# Minibinder variants against a SpoIIAA-like protein

Target, a SpoIIAA-like protein from Maricaulis: MTVRVDLIDGGSVIEIRASGQATRREAGWATERARELSQDQAVRAILADCRDAERQNSAKLSAEIIENFVYALERPLPTAYIIPQVWDNTYQASVRNEINELPEQARFFTDRDEALSWLAVAQTA

Starting minibinder: SSNLSPKQIVKAQDAFVERNRAKIDPDLARSFYYRINALAWQYYPDNADEDADDNDDLNDEDKAELRRELNDMFDEFLRKYEAIEAAQ

The predicted pose of the binder on its target:
């Protein structure tokens, strides 16, 4: 399992790429790393590309990882999650239903270009 | 001198936040909670027994490092809390 955290778009966007089966350990690391990078005021948005991530054993675990990441940020930033296409619609709905609170700055997408387009608009608000 | 365990430190920090909740910016308090959780995930990566009073999952070096990180994170939280108060 690999999680990468990088800066893209000239340093203005944090990109998180997840592949394989995510663990809480890797999710915690990625959360803290993204929070550290987000202290730079040039950072205006976050793109969490999860298209290569495997389905978790529990939709609740996926929801916990997503919710924890979004709320650990001390500076609110628009955050786009690209949900894996290989997740069936039932699993995707289950993950969304397990999220207790999702701030207005976080949205789910299945298409990278749509996610980036939304981030471009959200950054200017 | 005695050192609090990581679980005792988290309990003390949570108690401080709860006692002062009305004075703390809600977004800062929520962020702090989830930061502790993300940090704990790095040391207790799976379903560590929350009811265990002894922490057999961590060696002494990891316990010491987690204690330092929790205290550093709380010090940062306090600085931000005080900075927000001063700006009011």
């Amino acid at each position: 399992m690999t999680v990468r955290v990088d800066l893209i778009d000239g340093g203005s966007v944090i990109e998180i790429r997840a592949s394989g089966q995510a663990t809480r350990r890797e999710a915690g690391w990625a959360t803290e790393r993204a929070r550290e990078l987000s202290q730079d005021q040039a950072v205006r948005a976050i793109l969490a590309d999860c298209r290569d991530a495997e389905r978790q054993n529990s939709a609740k675990l996926s929801a916990e990882i997503i919710e924890n990441f979004v709320y650990a940020l001390e500076r609110p930033l628009p955050t786009a999650y690209i949900i894996p296409q290989v997740w069936d619609n039932t699993y995707q709905a289950s993950v969304r239903n397990e999220i207790n609170e999702l701030p207005e700055q976080a949205r789910f997408f299945t298409d990278r270009d749509e996610a980036l387009s939304w981030l471009a608009v959200a950054q200017t608000a | 001198s005695s050192n609090l365990s990581p679980k005792q430190i988290v309990k003390a920090q949570d108690a401080f936040v709860e006692r002062n909740r009305a004075k703390i910016d809600p977004d800062l308090a929520r962020s702090f909670y989830y930061r502790i959780n993300a940090l704990a995930w790095q040391y207790y990566p799976d379903n560590a027994d929350e009811d265990a009073d002894d922490n057999d999952d961590l060696n002494d070096e990891d316990k010491a490092e987690l204690r330092r990180e929790l205290n550093d994170m709380f010090d940062e939280f306090l600085r931000k809390y005080e900075a927000i108060e001063a700006a009011q």

All structures and effects on binding described here were predicted by computation, and none was measured in the laboratory.

## Trp41Gln/Pro45Tyr

Trp41Gln/Pro45Tyr gave a worse predicted binder than the starting template. The binder's Trp41, on helix 2, had lain against target Arg24, Ala27, Gly28, Glu64, Ile65 and Asn68, while Pro45, in the following loop, met target Arg25. The variant could not be placed reliably. Losing the broad indole ring was a plausible cause, but the swaps were not tested separately.

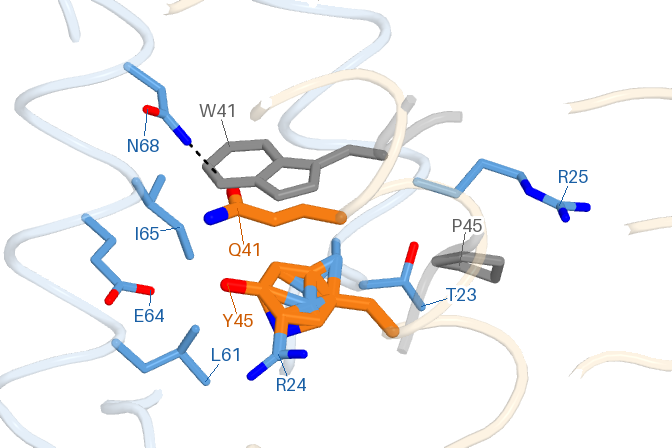
Trp41Gln/Pro45Tyr near target Arg24, Arg25, Glu64, Ile65 and Asn68, with old side chains in gray, new ones in orange and target residues in blue. In every panel, a dashed line is a polar contact in that particular model; the text follows the consensus of the predictions, so the two can differ.

## Arg35Lys

I'd call Arg35Lys a heavy loser for predicted binding. On helix 2, the binder's Arg35 had formed salt bridges with target Glu32 and Glu74 and rested against Ala72 and the target's own Arg35, despite their shared charge. Lysine kept the positive charge but yielded no dependable complex, suggesting that arginine's reach and flat guanidinium group mattered.

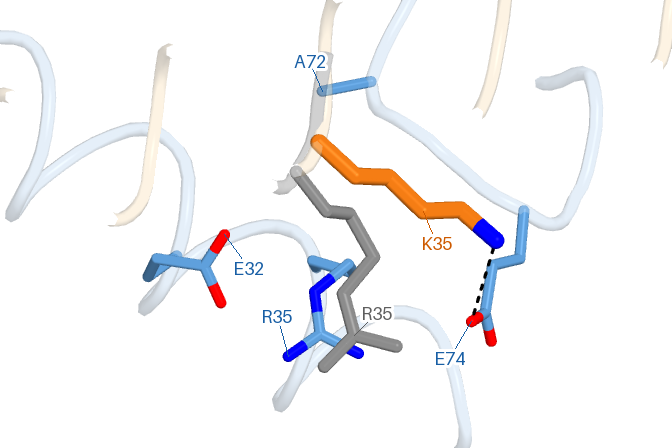
Arg35Lys beside target Glu32, Arg35, Ala72 and Glu74.

## Arg35Asp

Relative to the template, Arg35Asp greatly weakened the modelled association and left the binder's placement uncertain. A short acid could not replace arginine's salt bridges to target Glu32 and Glu74, and probably repelled those residues.

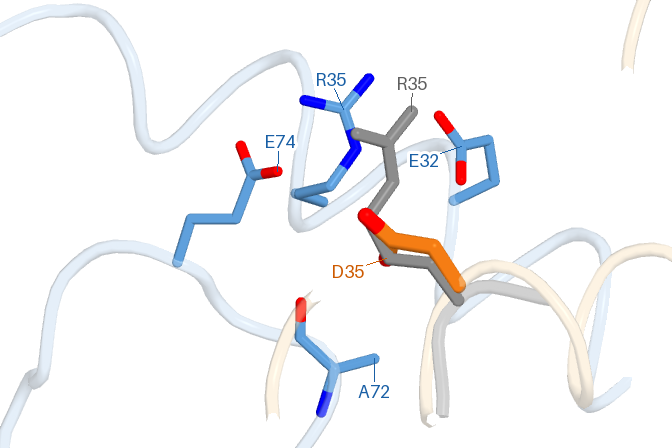
Arg35Asp, laid onto the template's pose, near target Glu32, Arg35, Ala72 and Glu74.

## Asp46Gln

Asp46Gln made a far worse binder in the prediction, with no trustworthy docking arrangement. The binder's loop residue Asp46 had only grazed target Arg24. Removing a negative charge near that arginine may have hurt, though so faint a contact did not explain the size of the drop.

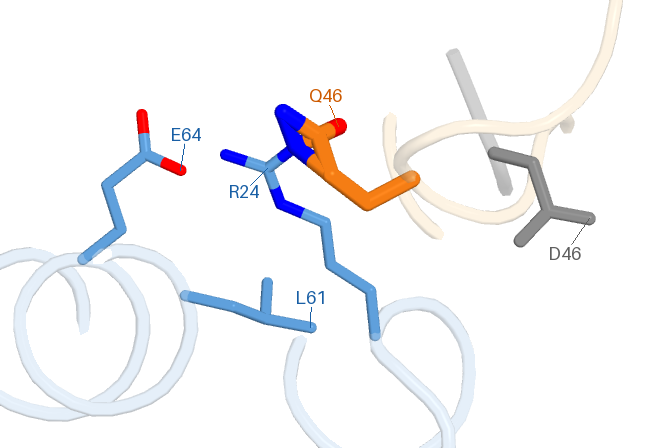
Asp46Gln near target Arg24, Leu61 and Glu64.

## Arg35Asn

Arg35Asn lost badly on predicted binding, and its contacts could not be assigned. Neutral asparagine avoided aspartate's charge conflict with target Glu32 and Glu74. Together with the lysine result, this pointed to the loss of arginine itself as the problem.

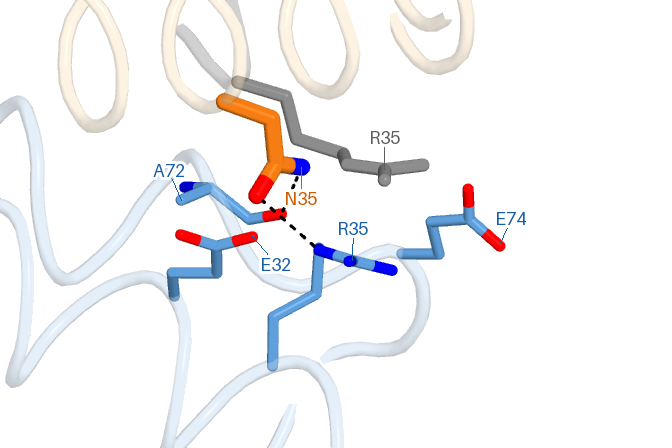
Arg35Asn beside target Glu32, Arg35, Ala72 and Glu74.

## Gln42Glu

Compared with the template, Gln42Glu sharply weakened the computed association. Gln42, on binder helix 2, had nestled against target Gly28 and Trp29, whereas the variant had no convincing bound position. Glutamate is nearly the same shape, so the likely fault was the lost amide donor or the new charge near target Glu32.

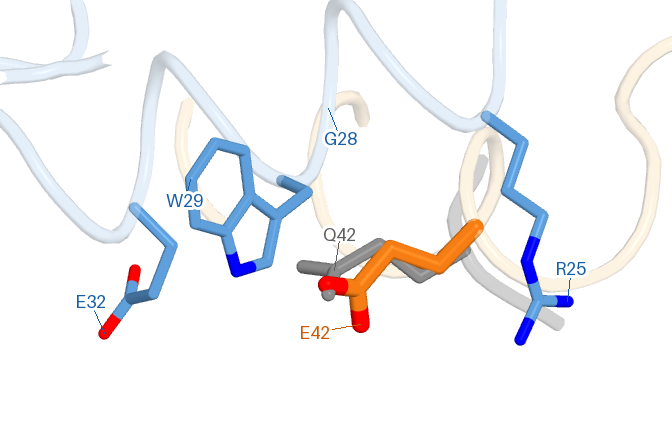
Gln42Glu with target Arg25, Gly28, Trp29 and Glu32.

## Ala38Leu

Ala38Leu produced a much worse predicted binder, whose fit could not be established. Ala38, on binder helix 2, had sat against target Gly28 and Thr31. Small residues let helices approach closely, and leucine probably needed more room than this spot offered.

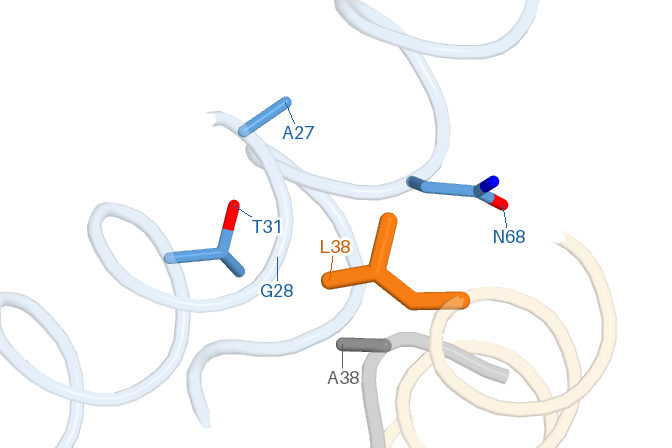
Ala38Leu facing target Ala27, Gly28, Thr31 and Asn68.

## Lys80Leu

I'd count Lys80Leu as a large loss for expected binding. Lys80, on binder helix 3, had made a salt bridge with target Glu74 while lying near the like-charged target Arg35. No reliable complex emerged with leucine, which suggested that the bridge outweighed any repulsion.

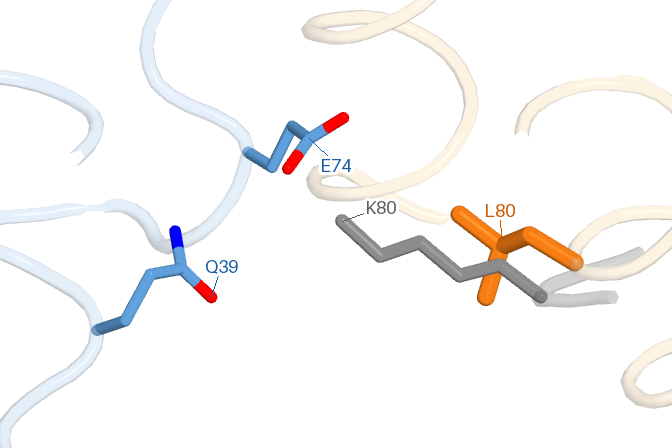
Lys80Leu, laid onto the template's pose, near target Gln39 and Glu74.

## Leu39Val

Relative to the template, Leu39Val strengthened the predicted association. Leu39, on binder helix 2, had made no consistent contact, but valine leaned on target Glu32. The shorter, branched side chain may have fitted better there, although binder Ser31 lost its hydrogen bond to the backbone of target Ala72. This design became the template.

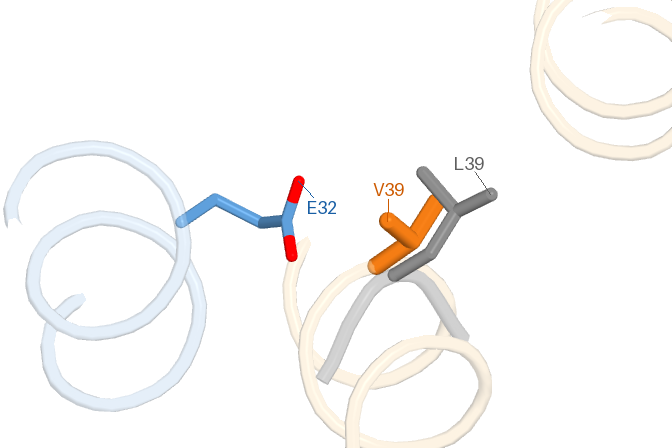
Leu39Val next to target Glu32.

## Asp57Ile

Asp57Ile yielded a better predicted binder. Neither residue at this binder loop position touched the target consistently, so the contacts did not explain the gain. The swap joined Leu39Val in the template.

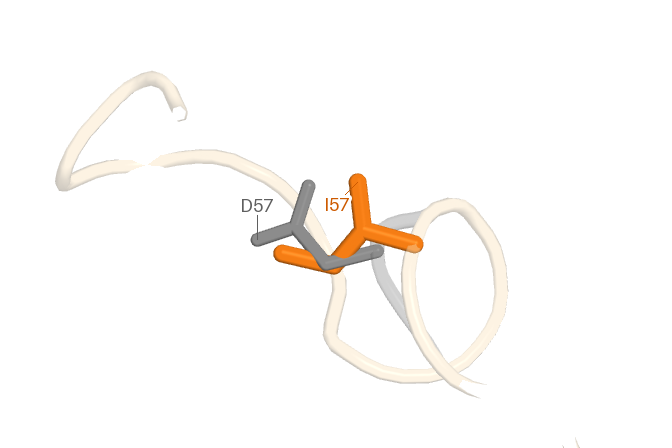
Asp57Ile, with no target residue near enough to be drawn.

## Asp27Lys

I'd call Asp27Lys roughly neutral for modelled binding. This position on binder helix 2 had no lasting contact with the target under either charge. The template kept Asp27.

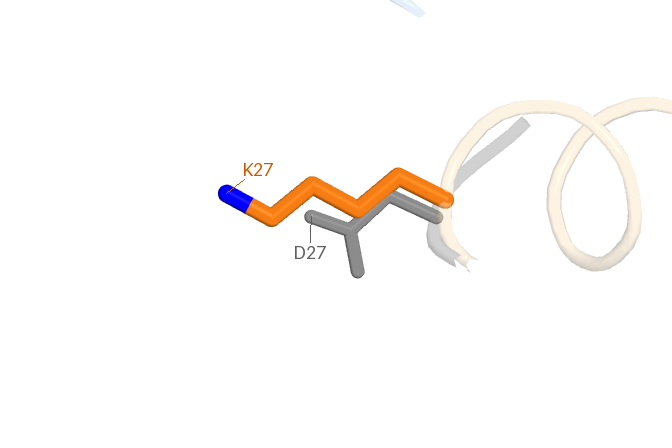
Asp27Lys, with no target residue within drawing range.

## Arg30Lys/Tyr43Glu

Against the template, Arg30Lys/Tyr43Glu greatly weakened the predicted association. On binder helix 2, Lys30 kept arginine's contact with target Tyr71 and added a salt bridge to Glu101, while Glu43 gave up tyrosine's light touch on target Arg25.

Elsewhere, binder Asp46 lost a backbone hydrogen bond to target Arg24, binder Asp49 gained one, and binder Tyr44 settled against the same arginine. Binder Glu50 also bonded to the backbone of target Ser58. These contacts did not account for so large a loss, and neither swap could be blamed alone. Both were dropped.

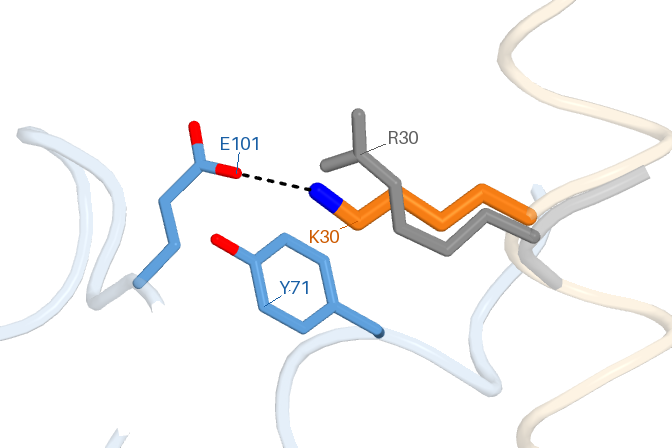
Arg30Lys near target Tyr71 and Glu101.

## Gln42Arg

Gln42Arg came out as a worse predicted binder. Arginine still lay against target Gly28 and Trp29, but the position's backbone hydrogen bond with target Arg25 disappeared, and binder Arg35 and Val39 no longer packed against target Glu32. With both charges disfavored, a neutral amide seemed to suit this site, and Gln42 stayed.

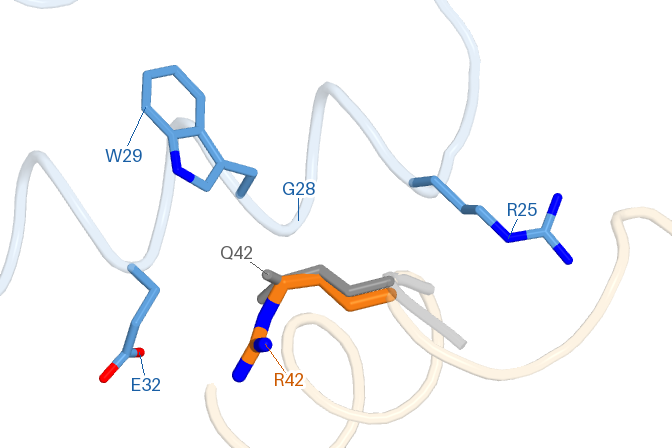
Gln42Arg with target Arg25, Gly28, Trp29 and Glu32.

## Asn37Glu

Asn37Glu was a winner for computed binding. Asn37, on binder helix 2, had merely brushed target Asn68, whereas glutamate formed a hydrogen bond with it. The longer side chain probably brought an acceptor within reach of the target's amide. The swap entered the template.

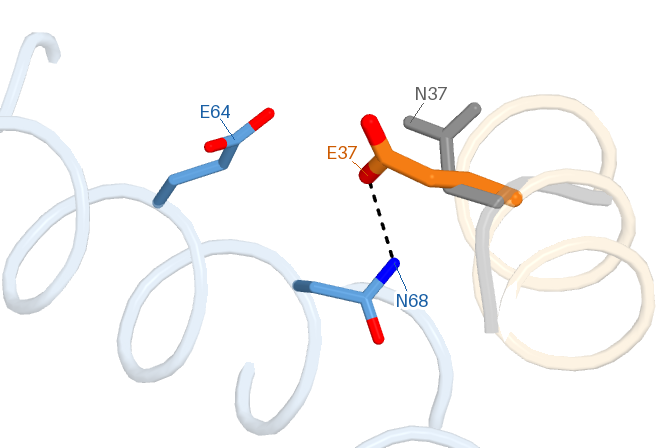
Asn37Glu near target Glu64 and Asn68.

## Tyr43Asp

Relative to the template, Tyr43Asp weakened the modelled association. Binder position 43 traded a backbone hydrogen bond with target Arg25 for a salt bridge, and the binder shifted. Its Arg30 gained hydrogen bonds to the backbone of target Tyr71 and Leu73, as did its Ser31 to Ala72.

However, binder Tyr34 and Glu37 lost their hydrogen bonds to target Asn68, and binder Arg35 lost its bridge to target Glu74. Those central contacts appeared to be worth more than the new ones, and Tyr43 was retained.

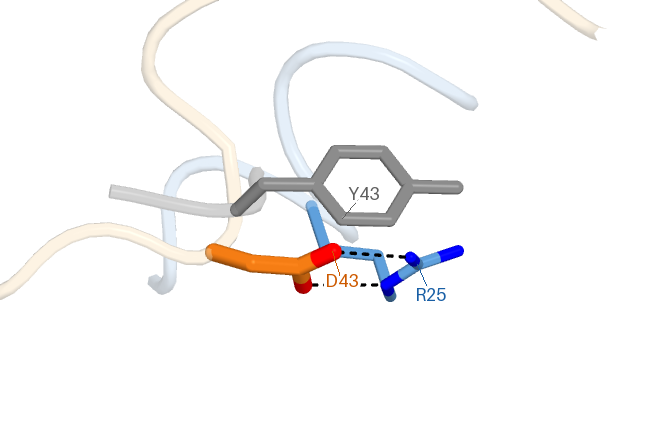
Tyr43Asp beside target Arg25, with the old binder laid onto the new pose.

## Val39Ile/Tyr81Gln

Val39Ile/Tyr81Gln gave a better predicted binder. Ile39 kept valine's contact with target Glu32, while position 81, on binder helix 3, had no regular target partner before or after. Binder Ser31 and Arg35 came to rest on target Ala72, and binder Glu76 gained a salt bridge with target Arg35. The helices may have seated more snugly, though neither swap could be credited alone. Both were carried forward.

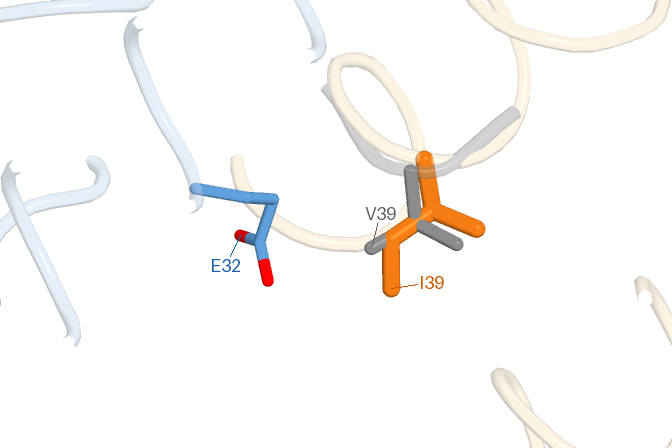
Val39Ile next to target Glu32.

## Glu69Arg

I'd rate Glu69Arg about neutral for predicted binding. Glu69, on binder helix 3, had no persistent target contact. Arginine only skimmed target Glu32, forming no salt bridge despite the complementary charge, and the swap was not kept.

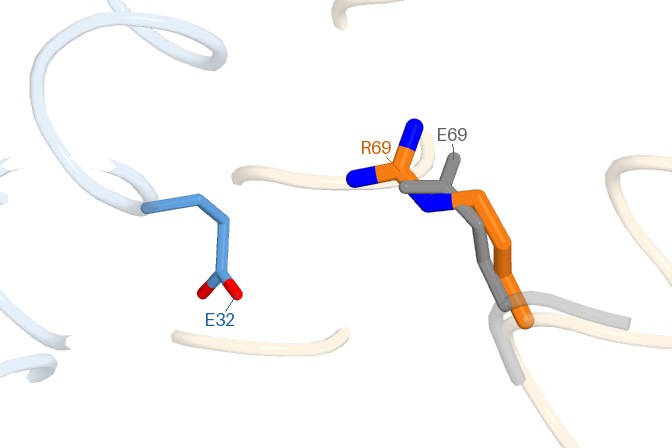
Glu69Arg near target Glu32.

## Asn37Glu/Leu39Ile/Asp57Ile/Tyr81Gln

The best design overall carried these swaps and was predicted, in a confidently modelled complex, to bind far better than the start.

Final sequence: SSNLSPKQIVKAQDAFVERNRAKIDPDLARSFYYRIEAIAWQYYPDNADEDADDNDILNDEDKAELRRELNDMFDEFLRKQEAIEAAQ

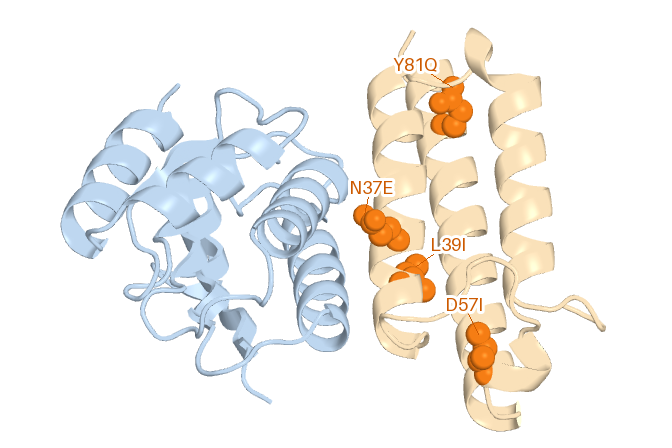
The whole final complex, with the target in pale blue, the binder in pale orange and the side chains that differ from the start as orange spheres.

The predictions favored an interface carried by binder helix 2. Its aromatic residues covered the target's helices, Tyr34 at Glu67, Asn68, Tyr71 and Ala72, and Trp41 at Arg24, Ala27, Gly28, Ile65 and Asn68, though neither was varied alone. Position 35 called for arginine to span target Glu32 and Glu74, position 38 for a small side chain against target Thr31, and position 42 for neutral glutamine at target Gly28 and Trp29. Glutamate at 37 suited target Asn68, and a beta-branched hydrophobic residue at 39 suited the surface at target Glu32.

Around that helix, the models paired binder Asp46 with target Arg24, Glu76 with target Arg35 and Lys80 with target Glu74. They argued against replacing binder Arg35 even with lysine, adding bulk at 38, placing a charge at 42, neutralizing 46 or 80, and putting an acid at 43, where aspartate's new salt bridge came at the expense of central contacts.